# Fitting a nanobody to a Pseudomonas thioredoxin family protein

One glutamate on our target, a thioredoxin family protein from Pseudomonas, meets a lysine, an arginine and an asparagine of the starting nanobody.

Target sequence: MSLRPVTRLDQLQALLDDCTRQRPAMVMVGSASCPPCCTMHPGVARLGSQHPQVDFHYFNVDLFEDHPQEPALTLLFQSLSLHYLPSHILLPVAGPNLVVCATSITRLIDALTEHHILRRAPFHARRPDHRLLQRHRPRPRRQLQVRRLRRVGDRAQGR

Starting nanobody: QVQLVESGGGVVQPGRSLRLSCAASGSLSGVYKIGWYRQAPGKQRELVASIRTLFGLPNYADSVKGRFTISRDNSKNTMYLQMNSLKPEDTAVYYCYARDINESGGDPDASTTYWGQGTQVTVSS

That residue, Glu65, forms an acidic cluster with target Asp66 and Glu70, near a helix and a largely hydrophobic loop. Numbering is sequential along each chain, not an antibody scheme, and every substitution is in the nanobody. All structures and outcomes here come from computation rather than measurement.

## 1. Ser50Tyr

Ser50 in CDR2 only grazes target Glu65. What happens when tyrosine extends its reach?

Result: The substitution is predicted to destabilize the complex greatly. No reliable binding geometry emerges, so crowding by the ring is only a guess.

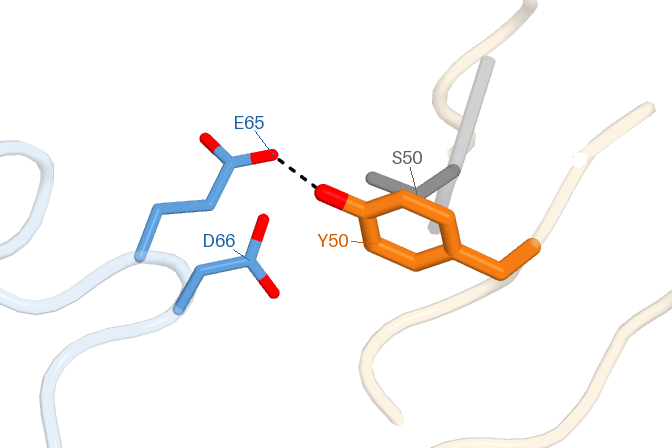
Ser50Tyr beside target Glu65 and Asp66, with the old side chain gray, the new one orange and target residues blue. These views use one predicted model apiece and draw its polar contacts as dashes; the text counts only contacts that most of the models share.

## 2. Arg52Tyr + Phe55Asp + Asn59Tyr

In CDR2, Arg52 forms salt bridges with target Glu65 and Glu70 and hydrogen-bonds to the Val61 backbone. Phe55 lies against target Val61, Phe77 and the Leu82–Leu85 loop, while Asn59 hydrogen-bonds to target Glu65. How do two tyrosines and an aspartate compare?

Result: Predicted affinity is far lower, and the nanobody cannot be placed with confidence. Losing both a positive charge and a hydrophobic ring plausibly contributes.

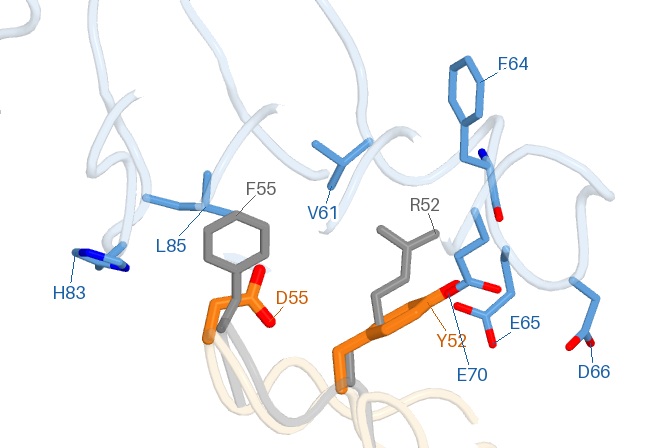
Arg52Tyr + Phe55Asp, overlaid on the earlier pose, near target Val61, Glu65, Glu70 and Leu85.

## 3. Ser50Glu + Leu54Val + Asn59Thr

Ser50 and Asn59 both adjoin target Glu65, and their CDR2 neighbour Leu54 rests on target Thr74 and Phe77. What follows from replacing all three?

Result: This candidate is predicted to bind far worse, with no dependable pose. The acidic cluster may repel the new glutamate, though the substitutions cannot be separated.

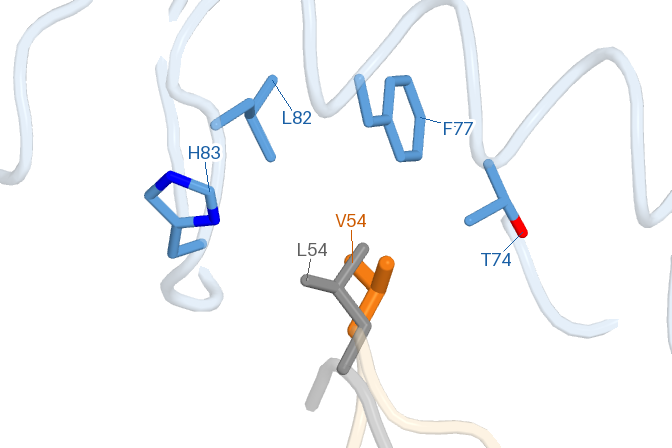
Leu54Val near target Thr74, Phe77, Leu82 and His83.

## 4. Asn102Asp + Ser111Tyr + Thr112Ile

None of these CDR3 residues touches the target consistently. Does changing them matter?

Result: The predicted effect is positive, and this becomes the working design. Tyr111 meets target Pro71, while Asp102 and Ile112 make no lasting contact. As the pose shifts, binder Pro108 gains a backbone-to-backbone hydrogen bond with target Ala72, and binder Asp109 reaches target Gln69. Together, the substitutions may seat CDR3 more snugly.

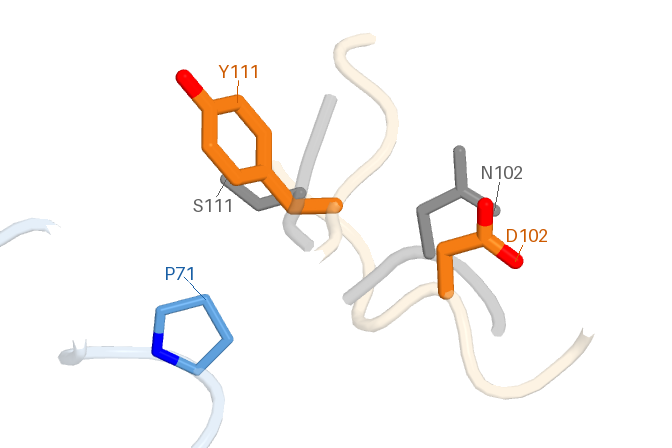
Ser111Tyr + Asn102Asp, with target Pro71.

## 5. Arg52Lys + Asp109Thr + Tyr111Phe

Arg52 engages target Glu65, Glu70 and the Val61 backbone; Asp109 and Tyr111 touch target Gln69 and Pro71, respectively. How do similarly sized replacements fare?

Result: Predicted affinity is lower. In a shifted pose, Lys52 keeps the salt bridges but loses the backbone hydrogen bond and the packing against target Glu70. Thr109 adds target Pro68, Phe111 retains target Pro71, and binder Arg99 pairs with target Asp66. The cost may lie in losing arginine's broad, hydrogen-bonding tip.

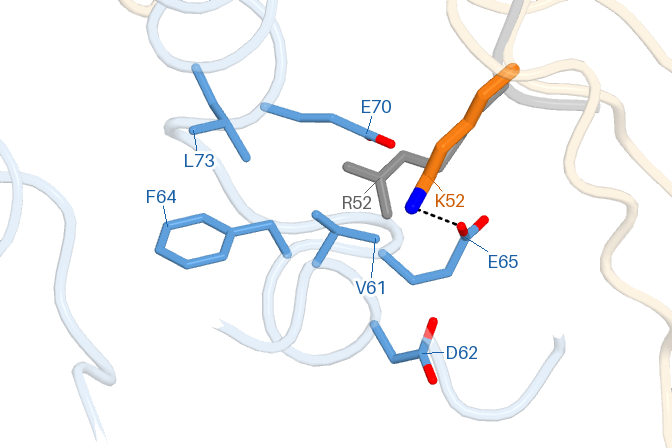
Arg52Lys among target Val61, Glu65 and Glu70.

## 6. Lys33Thr + Arg52Asn + Phe55Ile

Lys33 in CDR1 forms salt bridges across the acidic cluster, Arg52 shares its glutamates, and Phe55 covers target Phe77 and the hydrophobic loop. What do smaller, neutral residues do here?

Result: They are predicted to destabilize the complex severely, leaving its arrangement uncertain. Removing both positive charges probably leaves the target's acids poorly compensated.

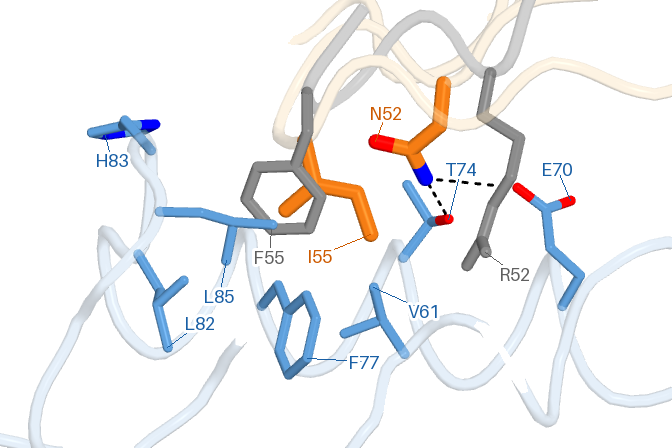
Phe55Ile + Arg52Asn near target Val61, Glu70, Phe77 and Leu85.

## 7. Lys33Leu + Ile101Pro

Lys33 faces the acidic cluster, while Ile101 in CDR3 lies along target Pro71, Thr74 and Leu75 in the helix. What should we expect from leucine and proline?

Result: The predicted effect is strongly negative, and no trustworthy pose appears. Leucine cannot form salt bridges and proline restricts the backbone; either could be responsible.

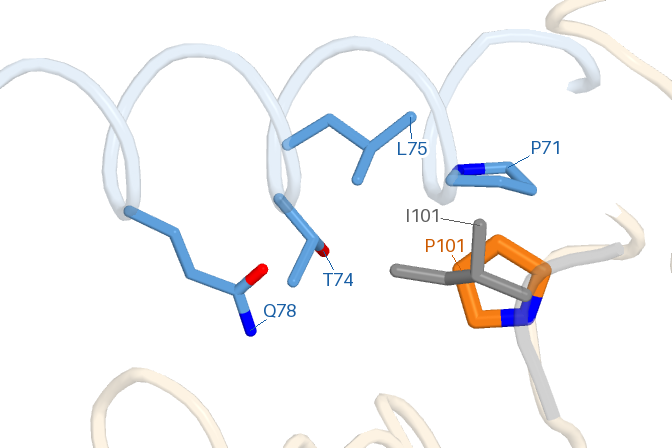
Ile101Pro, overlaid on the earlier pose, beside target Pro71, Thr74 and Leu75.

## 8. Lys33His

Lys33 pairs with target Glu65, Asp66 and Glu70. How does histidine compare when nothing else changes?

Result: This candidate is predicted to bind worse. The pose moves, and His33 touches and hydrogen-bonds to target Glu70 alone. Binder Arg99 picks up target Asp66, but a shorter, mostly neutral side chain apparently cannot serve the whole cluster.

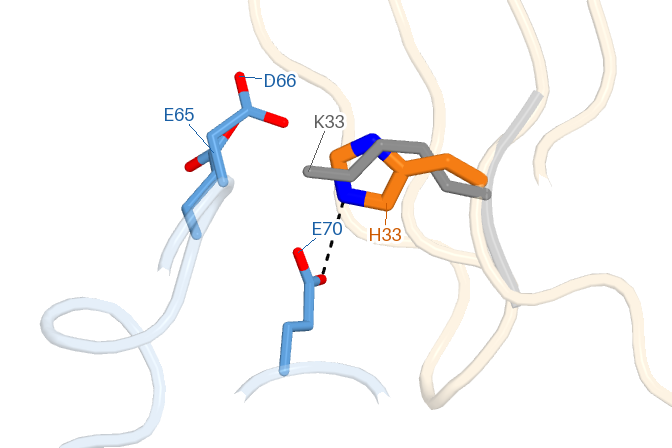
Lys33His facing target Glu65, Asp66 and Glu70.

## 9. Phe55Val + Leu57Ile

Phe55 spans target Phe77 and Leu82–Leu85, and Leu57, also in CDR2, touches target Ser31. What if both change shape but stay hydrophobic?

Result: Predicted affinity is much lower. In the altered pose, Val55 reaches only target Leu85, Ile57 touches target Ser31 and Leu85, and binder Arg52 loses its packing against target Glu70. Valine seems too small for this patch.

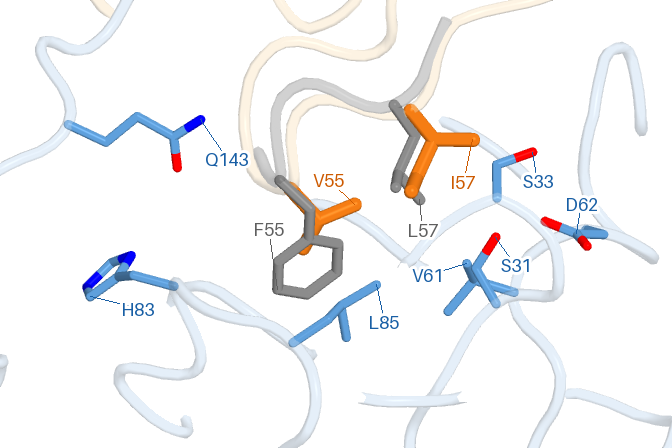
Phe55Val + Leu57Ile, with the old binder overlaid on the new pose, near target Ser31, His83 and Leu85.

## 10. Arg52Lys + Phe55Asp

Arg52 links the target's glutamates and Val61 backbone, while Phe55 leans on its hydrophobic loop. What comes of combining lysine with aspartate?

Result: The pair is predicted to destabilize the complex greatly, and no convincing pose remains. Lys52 was compatible with a pose in candidate 5, so suspicion falls on placing aspartate against a nonpolar surface.

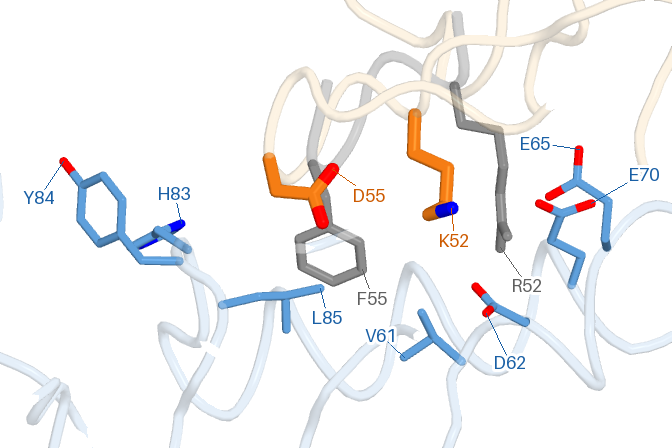
Arg52Lys + Phe55Asp near target Glu65, Glu70, Tyr84 and Leu85.

## 11. Tyr32Lys + Pro108Phe

Tyr32 in CDR1 lies against target Glu70, Pro71 and Thr74; Pro108 touches target Ala72 and bonds to its backbone. How do a new positive charge and a new aromatic ring fare?

Result: The predicted effect is strongly negative. Lys32 merely brushes the tyrosine's partners, and Phe108 finds no stable contact. With the pose displaced, binder Arg52 loses its salt bridge to target Glu65, although binder Arg99 gains one to target Asp66. Extra charge apparently cannot offset a poorer fit along the helix.

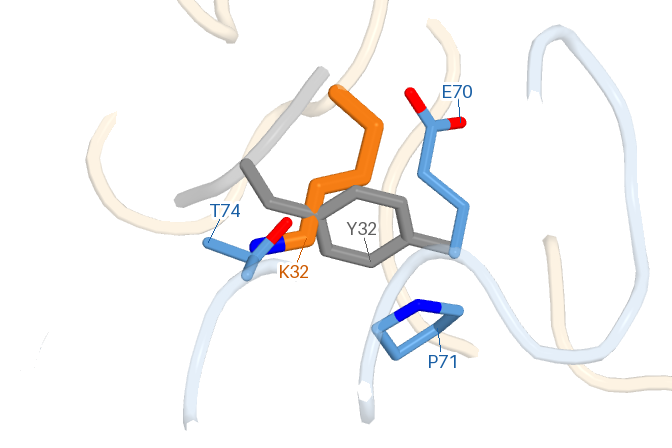
Tyr32Lys beside target Glu70, Pro71 and Thr74.

## 12. Lys33Met + Tyr111Trp

Lys33 reaches into the acidic cluster, and Tyr111 rests on target Pro71. What happens with methionine and a larger ring?

Result: The nanobody is predicted to bind much worse, and its placement is unresolved. Methionine resembles lysine without the charge, a likely cause, though tryptophan's bulk may contribute.

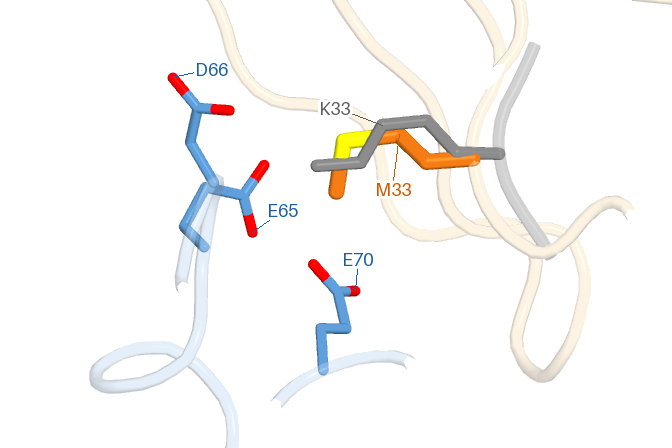
Lys33Met facing target Glu65, Asp66 and Glu70.

## 13. Ser50Tyr + Phe55Tyr

Ser50 skims target Glu65, and Phe55 contacts target Phe77 and Leu82–Leu85. What does tyrosine do at both positions?

Result: Predicted affinity is far lower. The pose shifts, and Tyr50 hydrogen-bonds to target Glu65 while binder Asn59 lets go of it. Tyr55 touches target Val61, Phe77 and Leu85 but misses Leu82–Tyr84. As candidate 1 suggests, bulk at position 50 may disturb the fit, so Tyr55 cannot be judged separately.

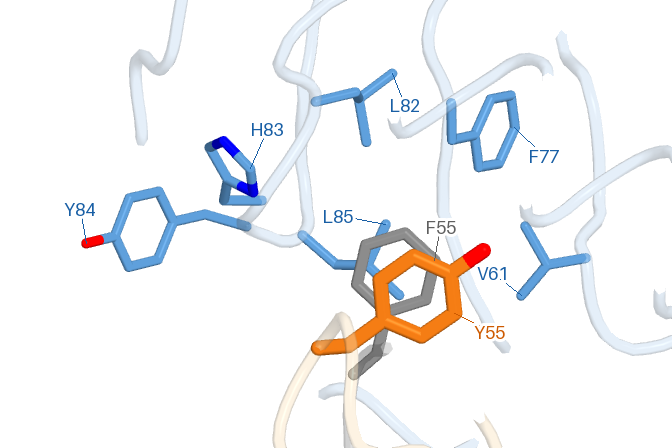
Phe55Tyr among target Val61, Phe77 and Leu82–Leu85.

## 14. Glu103Leu + Asp109Asn

In CDR3, Glu103 forms a salt bridge with target Arg159, and Asp109 touches target Gln69. What follows when both lose their charge?

Result: The substitutions are predicted to stabilize the complex and join the working design. Leu103 trades the salt bridge for contact with target Leu75. Asn109 keeps target Gln69 and hydrogen-bonds to the Ala72 backbone. Hydrophobic packing, the amide and less negative charge near an acidic site could all help.

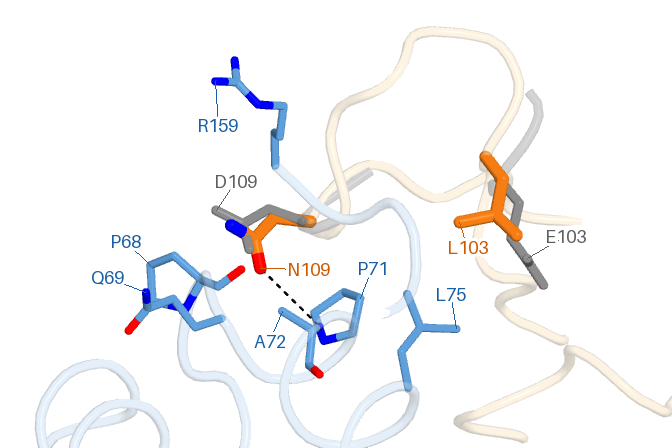
Asp109Asn + Glu103Leu with target Gln69, Ala72, Leu75 and Arg159.

## 15. Gly30Asn

Gly30 in CDR1 has no regular partner on the target. What does adding a side chain do?

Result: Predicted affinity is higher, and the substitution is kept. Asn30 hydrogen-bonds to target Gln78, probably extending the interface along the helix.

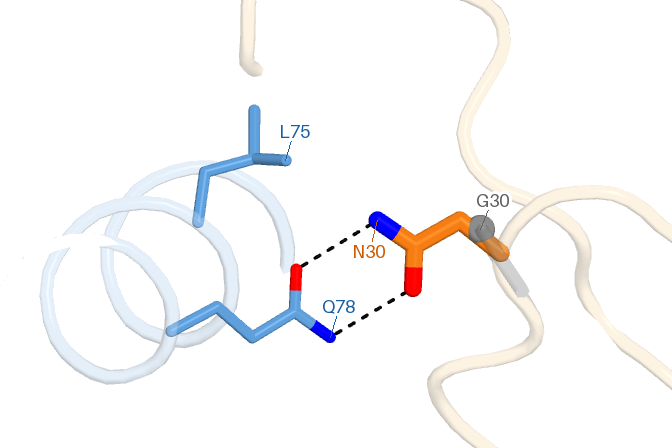
Gly30Asn near target Leu75 and Gln78.

## What does this target want from a binder?

Candidate 15 is the best overall and is predicted to bind far better than the start. It carries Gly30Asn + Asn102Asp + Glu103Leu + Asp109Asn + Ser111Tyr + Thr112Ile.

Final nanobody: QVQLVESGGGVVQPGRSLRLSCAASGSLSNVYKIGWYRQAPGKQRELVASIRTLFGLPNYADSVKGRFTISRDNSKNTMYLQMNSLKPEDTAVYYCYARDIDLSGGDPNAYITYWGQGTQVTVSS

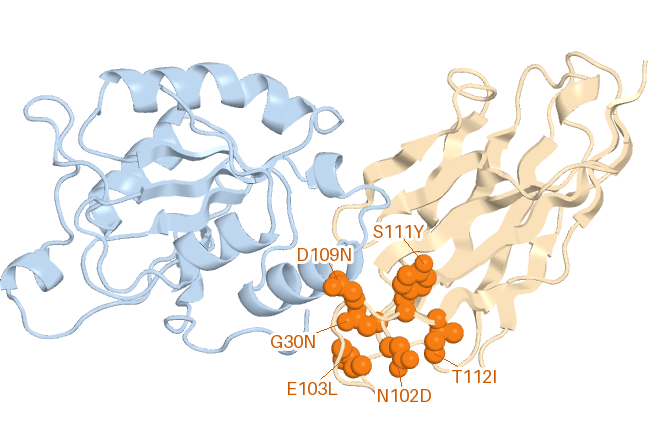
The final complex, with the target pale blue, the binder pale orange and side chains that differ from the start as orange spheres.

At the target's acidic cluster, the predictions favor positively charged binder Lys33 and Arg52, supported by polar Asn59 and small Ser50. They favor aromatic Phe55 against the hydrophobic loop, with Tyr32 and aliphatic Leu54, Ile101 and Leu103 along the target helix. Around this core, they favor hydrogen bonds from binder Asn30 to target Gln78, and from binder Pro108 and Asn109 to the backbone of target Ala72.

They disfavor neutralizing binder positions 33 or 52, enlarging 50, putting a small or acidic residue at 55, and replacing Tyr32 and Pro108 together. Most of these preferences are inferred from combined substitutions; only positions 30, 33 and 50 are tested alone.